A cysteine that helps hold an iron-sulfur cluster marks this site on mitochondrial glutaredoxin-related protein 5. Our starting design, a 94-residue minibinder, lays its second and third helices across the site, with an acidic tail alongside. Every structure and outcome here is computed; none has been measured.

Target: MNTLIRSTARCFRAGAVLNIPQVDRHLPYASARLMCSADIEKNVAEMVKKDKVVVFMKGTPAQPMCGFSNAVVQILRMHGVDDYASYNVLEDQDIRQGVKTFSNWPTIPQVFFNGEFVGGCDILLQMHQNGDLVDEFKKLGISSALLDAEQESK

Starting binder: MDFDEAREEIERIFRVMKKLFKEAIKRMKKDGAPPEGIRQIELNLRLAEAYLRLFRRSKNVEEMERIVRRFLEMLITMLRIMARGGSDFDDEDD

This is the structural model for those sequences.
């Protein structure tokens, strides 16, 4: 009974969540530094196909460096989606620019489902709020934690 | 015996945090803060509202604890980003 209160208080009082890096599916990418524009676009086209969910972000899922990138991580976490490929665009300016050209979208983060551009944090949040994101995960073969809870309600 | 009291106290903490975000947004707009900084706090308010909705629908202690832990992790990440002085506000990206 009091376990929830004590667990919550312990987390809150510690003030520092232990910095245990979450490194699964974070894929640091070292581009071929002398690639031309066409080679960079081809490379991005392969990167977006590495997983069912691919995120280009500032930082990593364990340590987002931008509030908008953090929002994408949080939305995916709300759905129980923790196993996805991510690329930290701060590590490679050619990839940072290349993904914007590839998607024709000017900002980071960028989210891809099955190699198809979905949007950034605002679009992902909108899809979350209207229930569309649950359906998109189902198309990917990913069972959202929110779908199971809602379908199992009496 | 205290299960419902714990739930209400945590829900009150969510409401306090939402109010603090709203006050921060109001102050930032009054002080002429950069629009990208205002957008980020507005986004965090929407995320807090989303977490509160998940918390209200939780059906057991394990779900409640998980949701609270994830919300606290979001807040800690936000504080780290703010402490860095806004390097994520470079032109063109956000």
């Amino acid at each position: 009974m009091n376990t929830l209160i004590r667990s919550t208080a312990r987390c809150f009082r510690a003030g520092a969540v232990l910095n245990i890096p979450q490194v699964d599916r974070h894929l640091p990418y070292a581009s071929a530094r002398l690639m031309c524009s066409a080679d960079i676009e081809k490379n991005v086209a392969e990167m977006v196909k590495k997983d069912k969910v691919v995120v280009f972000m500032k930082g990593t899922p364990a340590q987002p460096m931008c509030g908008f990138s953090n929002a994408v991580v949080q939305i995916l976490r709300m759905h129980g989606v923790d196993d996805y490929a991510s690329y930290n665009v701060l590590e490679d300016q050619d990839i940072r620019q290349g993904v914007k050209t590839f998607s024709n979208w000017p900002t980071i983060p960028q989210v891809f489902f099955n190699g198809e551009f979905v949007g950034g944090c605002d679009i992902l949040l909108q899809m979350h709020q209207n229930g569309d994101l649950v359906d998109e995960f189902k198309k990917l073969g990913i069972s959202s934690a929110l779908l199971d809870a809602e379908q199992e309600s009496k | 015996m205290d299960f419902d009291e714990a739930r209400e106290e945590i829900e009150r903490i969510f409401r306090v945090m939402k109010k603090l975000f709203k006050e921060a947004i109001k102050r930032m707009k009054k002080d002429g803060a950069p629009p990208e900084g205002i957008r980020q706090i507005e986004l965090n308010l929407r995320l807090a509202e989303a977490y509160l909705r998940l918390f209200r629908r939780s059906k057991n202690v394990e779900e409640m604890e998980r949701i609270v832990r994830r919300f606290l992790e979001m807040l800690i990440t936000m504080l780290r980003i703010m402490a860095r002085g806004g390097s994520d506000f470079d032109d063109e990206d956000d």

Each candidate makes substitutions in the parent, the best binder so far.

## Candidate 1: M64L/D90V

Problem: Binder Met64 has no steady contact, and Asp90 grazes target Lys58. Will M64L/D90V engage the target more strongly?

Solution: No, less strongly, the prediction says. The pose shifts, Leu64 meets target Met1, and Val90 finds no steady partner. These contacts don't explain the decline.

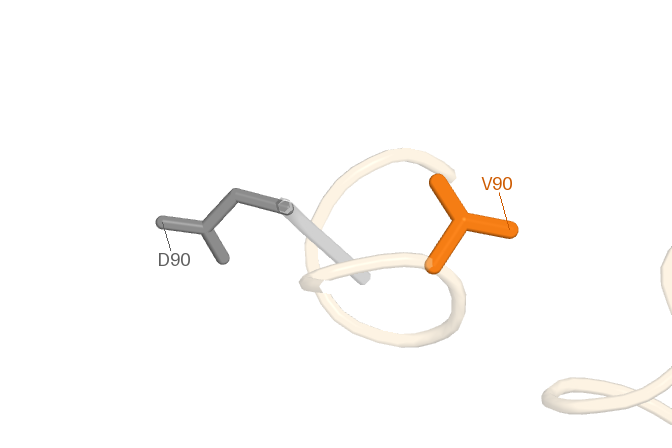
D90V, with the old binder overlaid on the new pose: old side chain gray, new orange, and target residues (blue in other views) too distant to draw. The close-ups each come from a single predicted structure, whose polar contacts are dashed; some don't hold up in repeat predictions, and the text doesn't count them.

## Candidate 2: R46L/Y51K

Problem: Binder Arg46 rests on target Leu125, while Tyr51 hydrogen-bonds to target Gln74 and touches Met78. Does R46L/Y51K make the binder less effective?

Solution: Yes, far less effective in the model. Lys51 keeps both partners, but Leu46 only skims target Leu125 and Gln129. Leucine may lack the reach, though either substitution could be responsible.

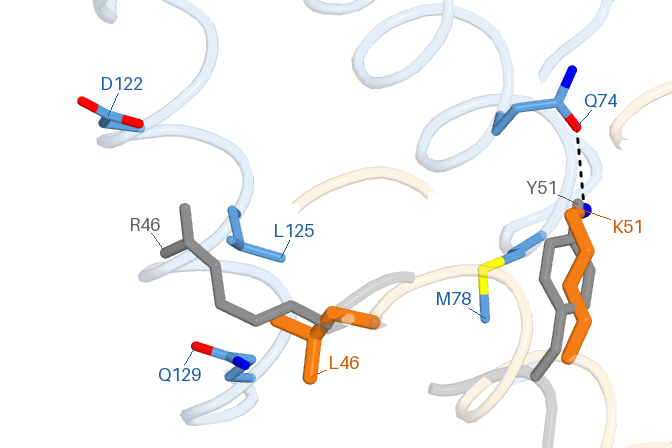
R46L/Y51K beside target Gln74, Met78, Leu125 and Gln129.

## Candidate 3: D88N/D94T

Problem: Binder Asp88 brushes target Lys58 and Cys66, and Asp94 has no steady partner. Is D88N/D94T a stronger binder or a weaker one?

Solution: Neither; predicted binding is equivalent. Asn88 touches Cys66 and makes a backbone hydrogen bond with Lys58, while Thr94 stays free. Both charges appear dispensable.

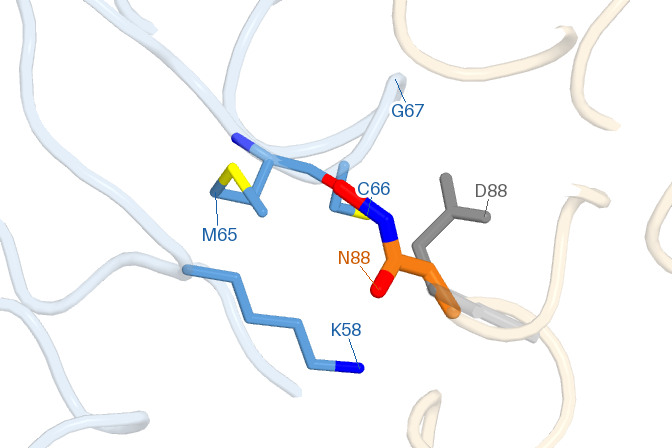
D88N near target Lys58 and Cys66.

## Candidate 4: L47I/R70Q

Problem: Binder Leu47 touches target Ala71. Binder Arg70 hydrogen-bonds to target Arg77's backbone, bringing two positive charges together. Could L47I/R70Q tighten the hold?

Solution: Yes, a tighter hold is predicted, and this becomes the parent. Ile47 reaches target Ala71, Gln74, Ile75 and Leu125, while neutral Gln70 still leans on Arg77. Fuller packing, less repulsion or both may help.

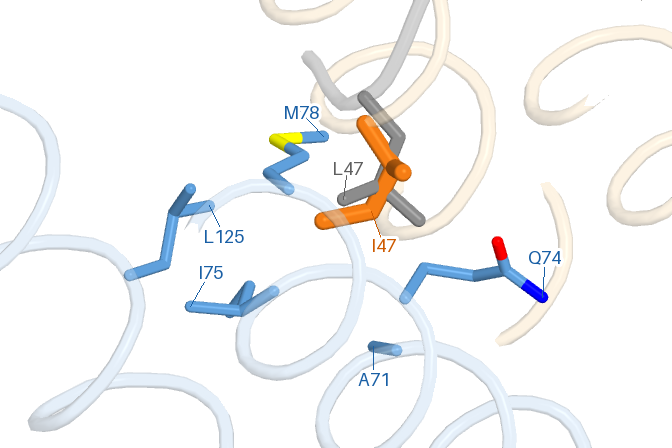
L47I among target Ala71, Gln74, Ile75 and Leu125.

## Candidate 5: I47M/D94Q

Problem: Binder Ile47 occupies that largely hydrophobic patch, and Asp94 remains unpartnered. Will I47M/D94Q strengthen engagement?

Solution: Yes, modelled engagement is stronger, and both substitutions carry forward. Met47 keeps target Ala71, Ile75 and Leu125, Gln94 grazes target Phe68 and Thr107, and binder Arg46 gains a salt bridge to target Asp122. Flexible methionine may fit the patch better.

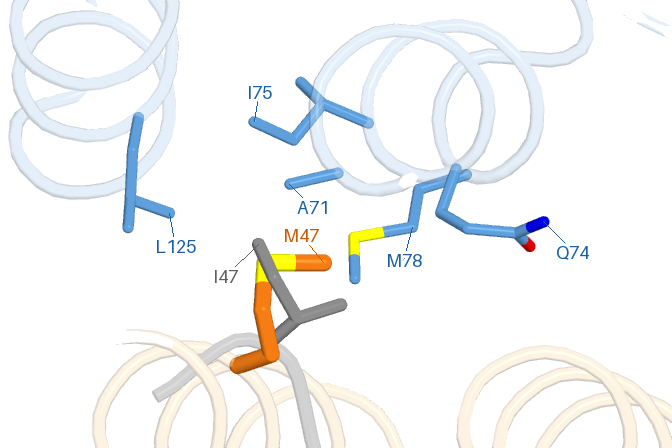
I47M facing target Ala71, Ile75 and Leu125.

## Candidate 6: E36A/L54I

Problem: Binder Glu36 makes no steady contact, while Leu54 sits against target Met78 and Leu146. Does E36A/L54I reduce effectiveness?

Solution: No, it is predicted to bind more effectively and becomes the parent. Ala36 stays free and Ile54 keeps the same neighbors. The pose shifts, and binder Asp91 gains target Lys100 and a backbone hydrogen bond with Ile108. That resettling may explain the gain.

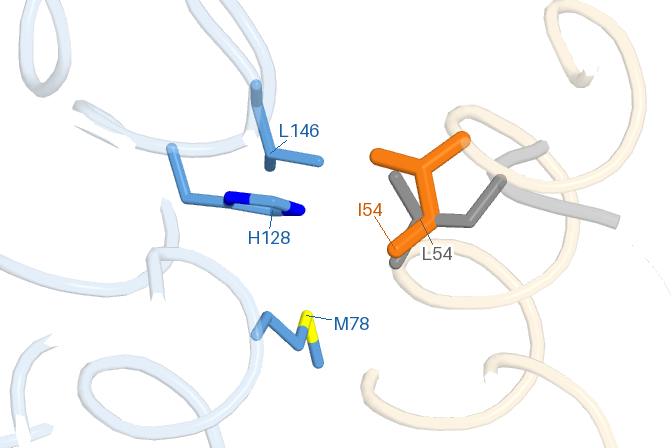
L54I against target Met78 and Leu146.

## Candidate 7: L43Y/R84F

Problem: Binder Leu43 nestles against target Gly67, Phe68 and Ala71, and Arg84 lies on target Met65. Is L43Y/R84F stronger or weaker?

Solution: Much weaker, by prediction. Tyr43 keeps Phe68 and reaches target Cys121 and Asp122, but Phe84 loses contact. As the pose shifts, binder Arg53 lets go of target Gln129 and Glu150. Tyrosine may be too bulky here.

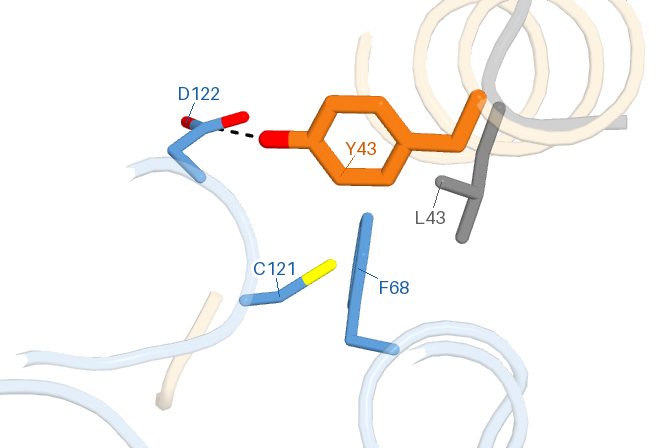
L43Y by target Phe68, Cys121 and Asp122, with the old binder overlaid on the new pose.

## Candidate 8: Y51W/M78T

Problem: Binder Tyr51 touches target Met78, while the binder's own Met78 covers target Gly67 and Asn70. Could Y51W/M78T give a tighter hold?

Solution: No, the computed hold is looser. The pose shifts, and Trp51 keeps its partner, but Thr78 only grazes Asn70. Threonine is probably too short to replace methionine.

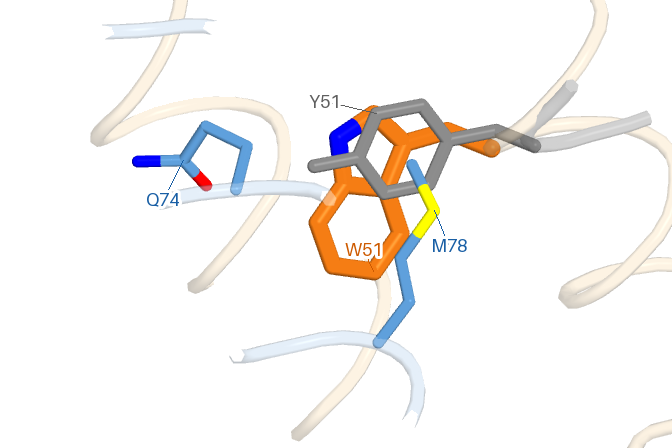
Y51W beside target Gln74 and Met78.

## Candidate 9: E62A/D93P

Problem: Binder Glu62 has no steady partner. Asp93 touches target Phe68 and Gly120 and hydrogen-bonds to the backbones of Ile108, Cys121 and Asp122. Will E62A/D93P engage more strongly?

Solution: No, about as strongly in the model. Ala62 stays free, and Pro93 gives up those bonds, resting on target Phe68 and Thr107. A new salt bridge from binder Glu92 to target Lys58 may compensate.

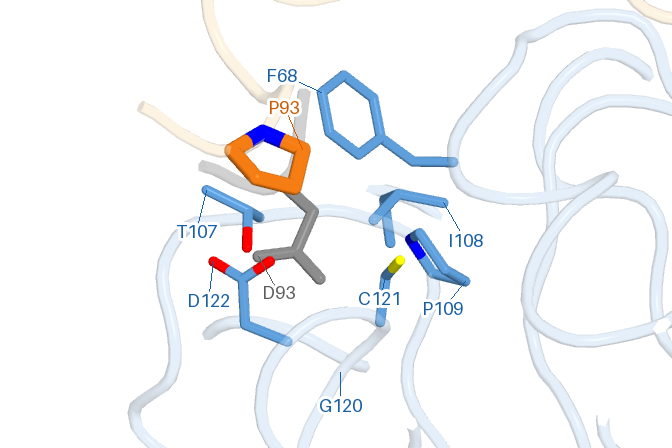
D93P near target Phe68, Thr107 and Ile108.

## Candidate 10: T77I/D93P

Problem: Binder Thr77 contacts target Pro64 and Asn70, and Asp93 bonds to the target backbone as before. Does T77I/D93P weaken binding?

Solution: No, it is predicted to be equally effective. Ile77 keeps both neighbors, suggesting threonine's hydroxyl is unnecessary. Pro93 again settles on target Phe68 and Thr107.

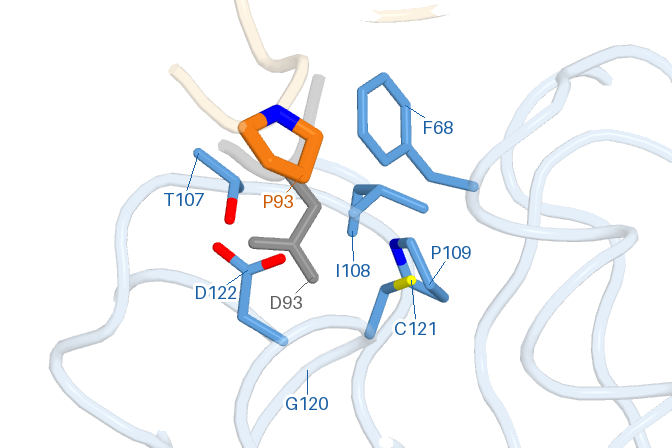
D93P with target Phe68, Thr107 and Cys121.

## Candidate 11: Q40R/D88A

Problem: Binder Gln40 skims target Gly67. Asp88 now has a salt bridge to target Arg96 and a backbone hydrogen bond with Lys58. Is Q40R/D88A stronger or weaker?

Solution: Neither, the prediction says. Both new residues lack steady contacts, but binder Asp90 and Glu92 pair with Lys58 as Asp91 releases it. The tail's acids seem able to cover for one another.

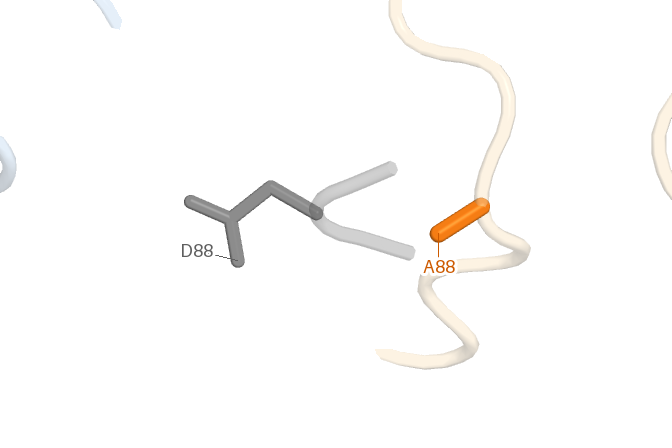
D88A, with the old binder overlaid on the new pose and no target residue near enough to draw.

## Candidate 12: L43Q/M78V

Problem: Binder Leu43 and Met78 flank target Gly67, also touching Phe68, Ala71 and Asn70 between them. Could L43Q/M78V tighten the hold?

Solution: No, the predicted hold is far looser. No reliable pose emerges, so contacts can't be read. Making one side chain polar and shortening the other plausibly undermines the hydrophobic core of the interface.

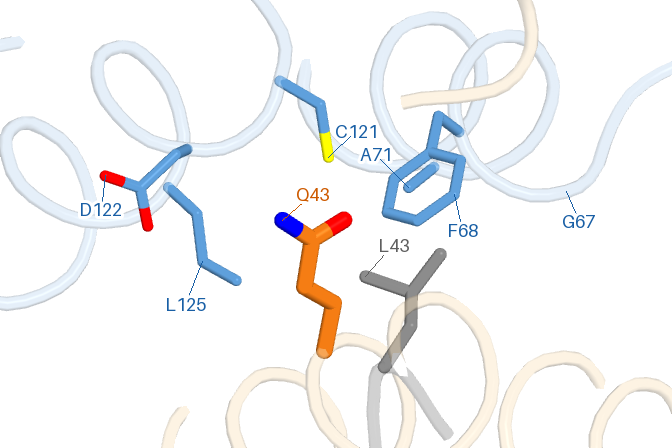
L43Q overlaid on the parent's pose, near target Gly67, Phe68 and Ala71.

## Candidate 13: D88N/E92D

Problem: Binder Asp88 engages target Lys58 and Arg96, while Glu92 lies on target Cys66 and Phe68. Will D88N/E92D strengthen engagement?

Solution: No, modelled binding stays similar. Asn88 disengages, and Asp92 takes over binder Asp91's salt bridges to target Lys58, Arg96 and Lys100. One acid apparently serves as well as another.

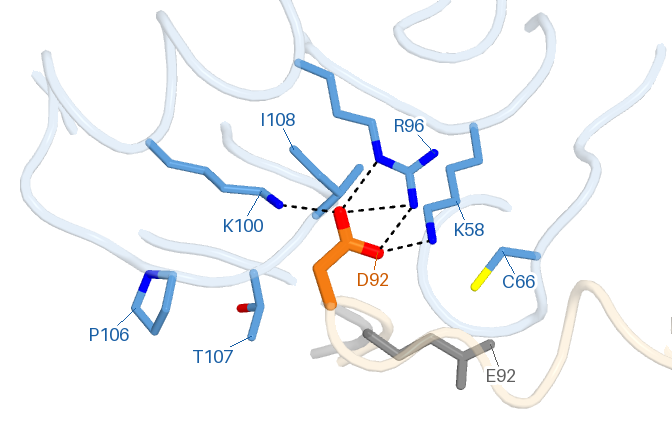
E92D among target Lys58, Arg96 and Lys100.

## Candidate 14: R46Y/M47W

Problem: Binder Arg46 pairs with target Asp122 and touches Leu125, and Met47 contacts target Ala71, Ile75 and Leu125. Does R46Y/M47W make the binder less effective?

Solution: Yes, far less effective by prediction. Tyr46 keeps Leu125 but cannot form the salt bridge. Trp47 trades Leu125 for target Gln74 and Met78, and the pose shifts. Lost charge and added bulk may both contribute.

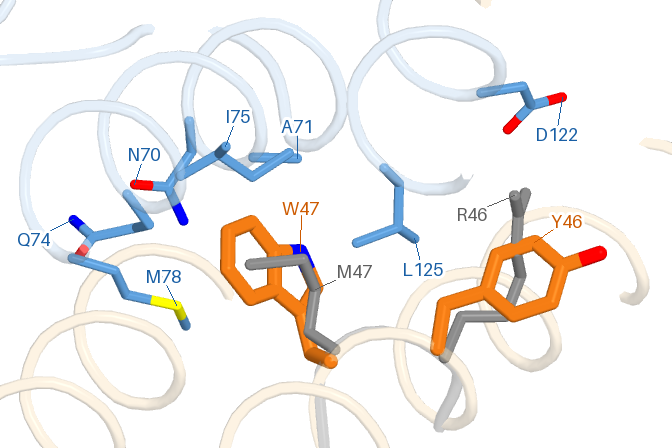
R46Y/M47W around target Ala71, Ile75, Asp122 and Leu125.

## Candidate 15: R46L/M74K

Problem: Binder Arg46 holds target Asp122 and Leu125. Met74 rests on target Gln74, with a backbone hydrogen bond to Asn70. Is R46L/M74K stronger or weaker?

Solution: Much weaker in the model, with no trustworthy pose. Leucine cannot pair with Asp122, and Lys74 would put positive charge near target Arg77. Either could be the cause.

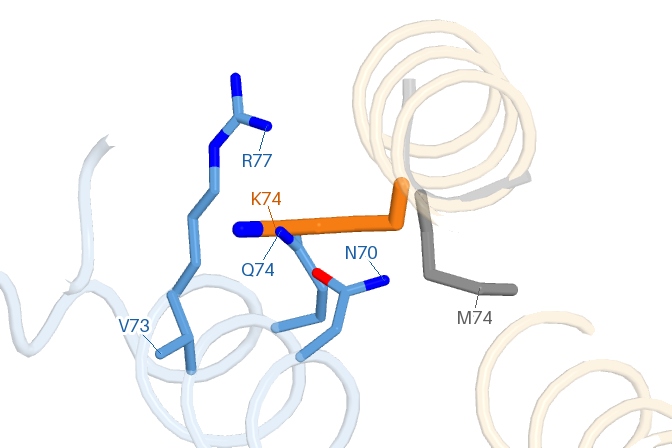
M74K overlaid on the parent's pose, near target Asn70, Gln74 and Arg77.

## What the target wants

The best design is candidate 6, carrying E36A/L47M/L54I/R70Q/D94Q. It is predicted to bind far better than the start, with a confidently modelled interface.

Final binder: MDFDEAREEIERIFRVMKKLFKEAIKRMKKDGAPPAGIRQIELNLRMAEAYLRIFRRSKNVEEMERIVRQFLEMLITMLRIMARGGSDFDDEDQ

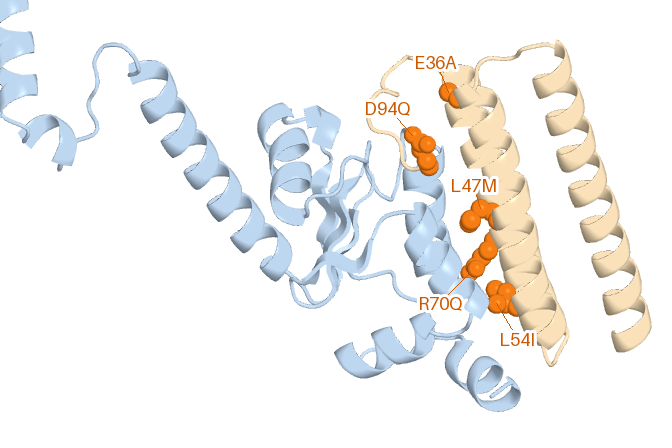
The final complex, with target pale blue, binder pale orange and substituted side chains as orange spheres.

Because substitutions came in pairs, individual preferences are inferences. The predictions favor nonaromatic hydrophobic side chains at the center: binder Leu43, Met47, Ile54, Met74 and Met78, covering the target helix from Gly67 to Met78.

Around them, they favor binder Arg46 facing target Asp122, Arg53 reaching target Glu150, Tyr51 on target Met78, and neutral Gln70 beside target Arg77. The acidic tail complements target Lys58, Arg96 and Lys100, but tolerates changes in which residue does the pairing.

The changes to avoid, on these predictions, are replacing binder Arg46, putting large rings at 43 or 47, introducing polarity at 43 or positive charge at 74, and shortening 78.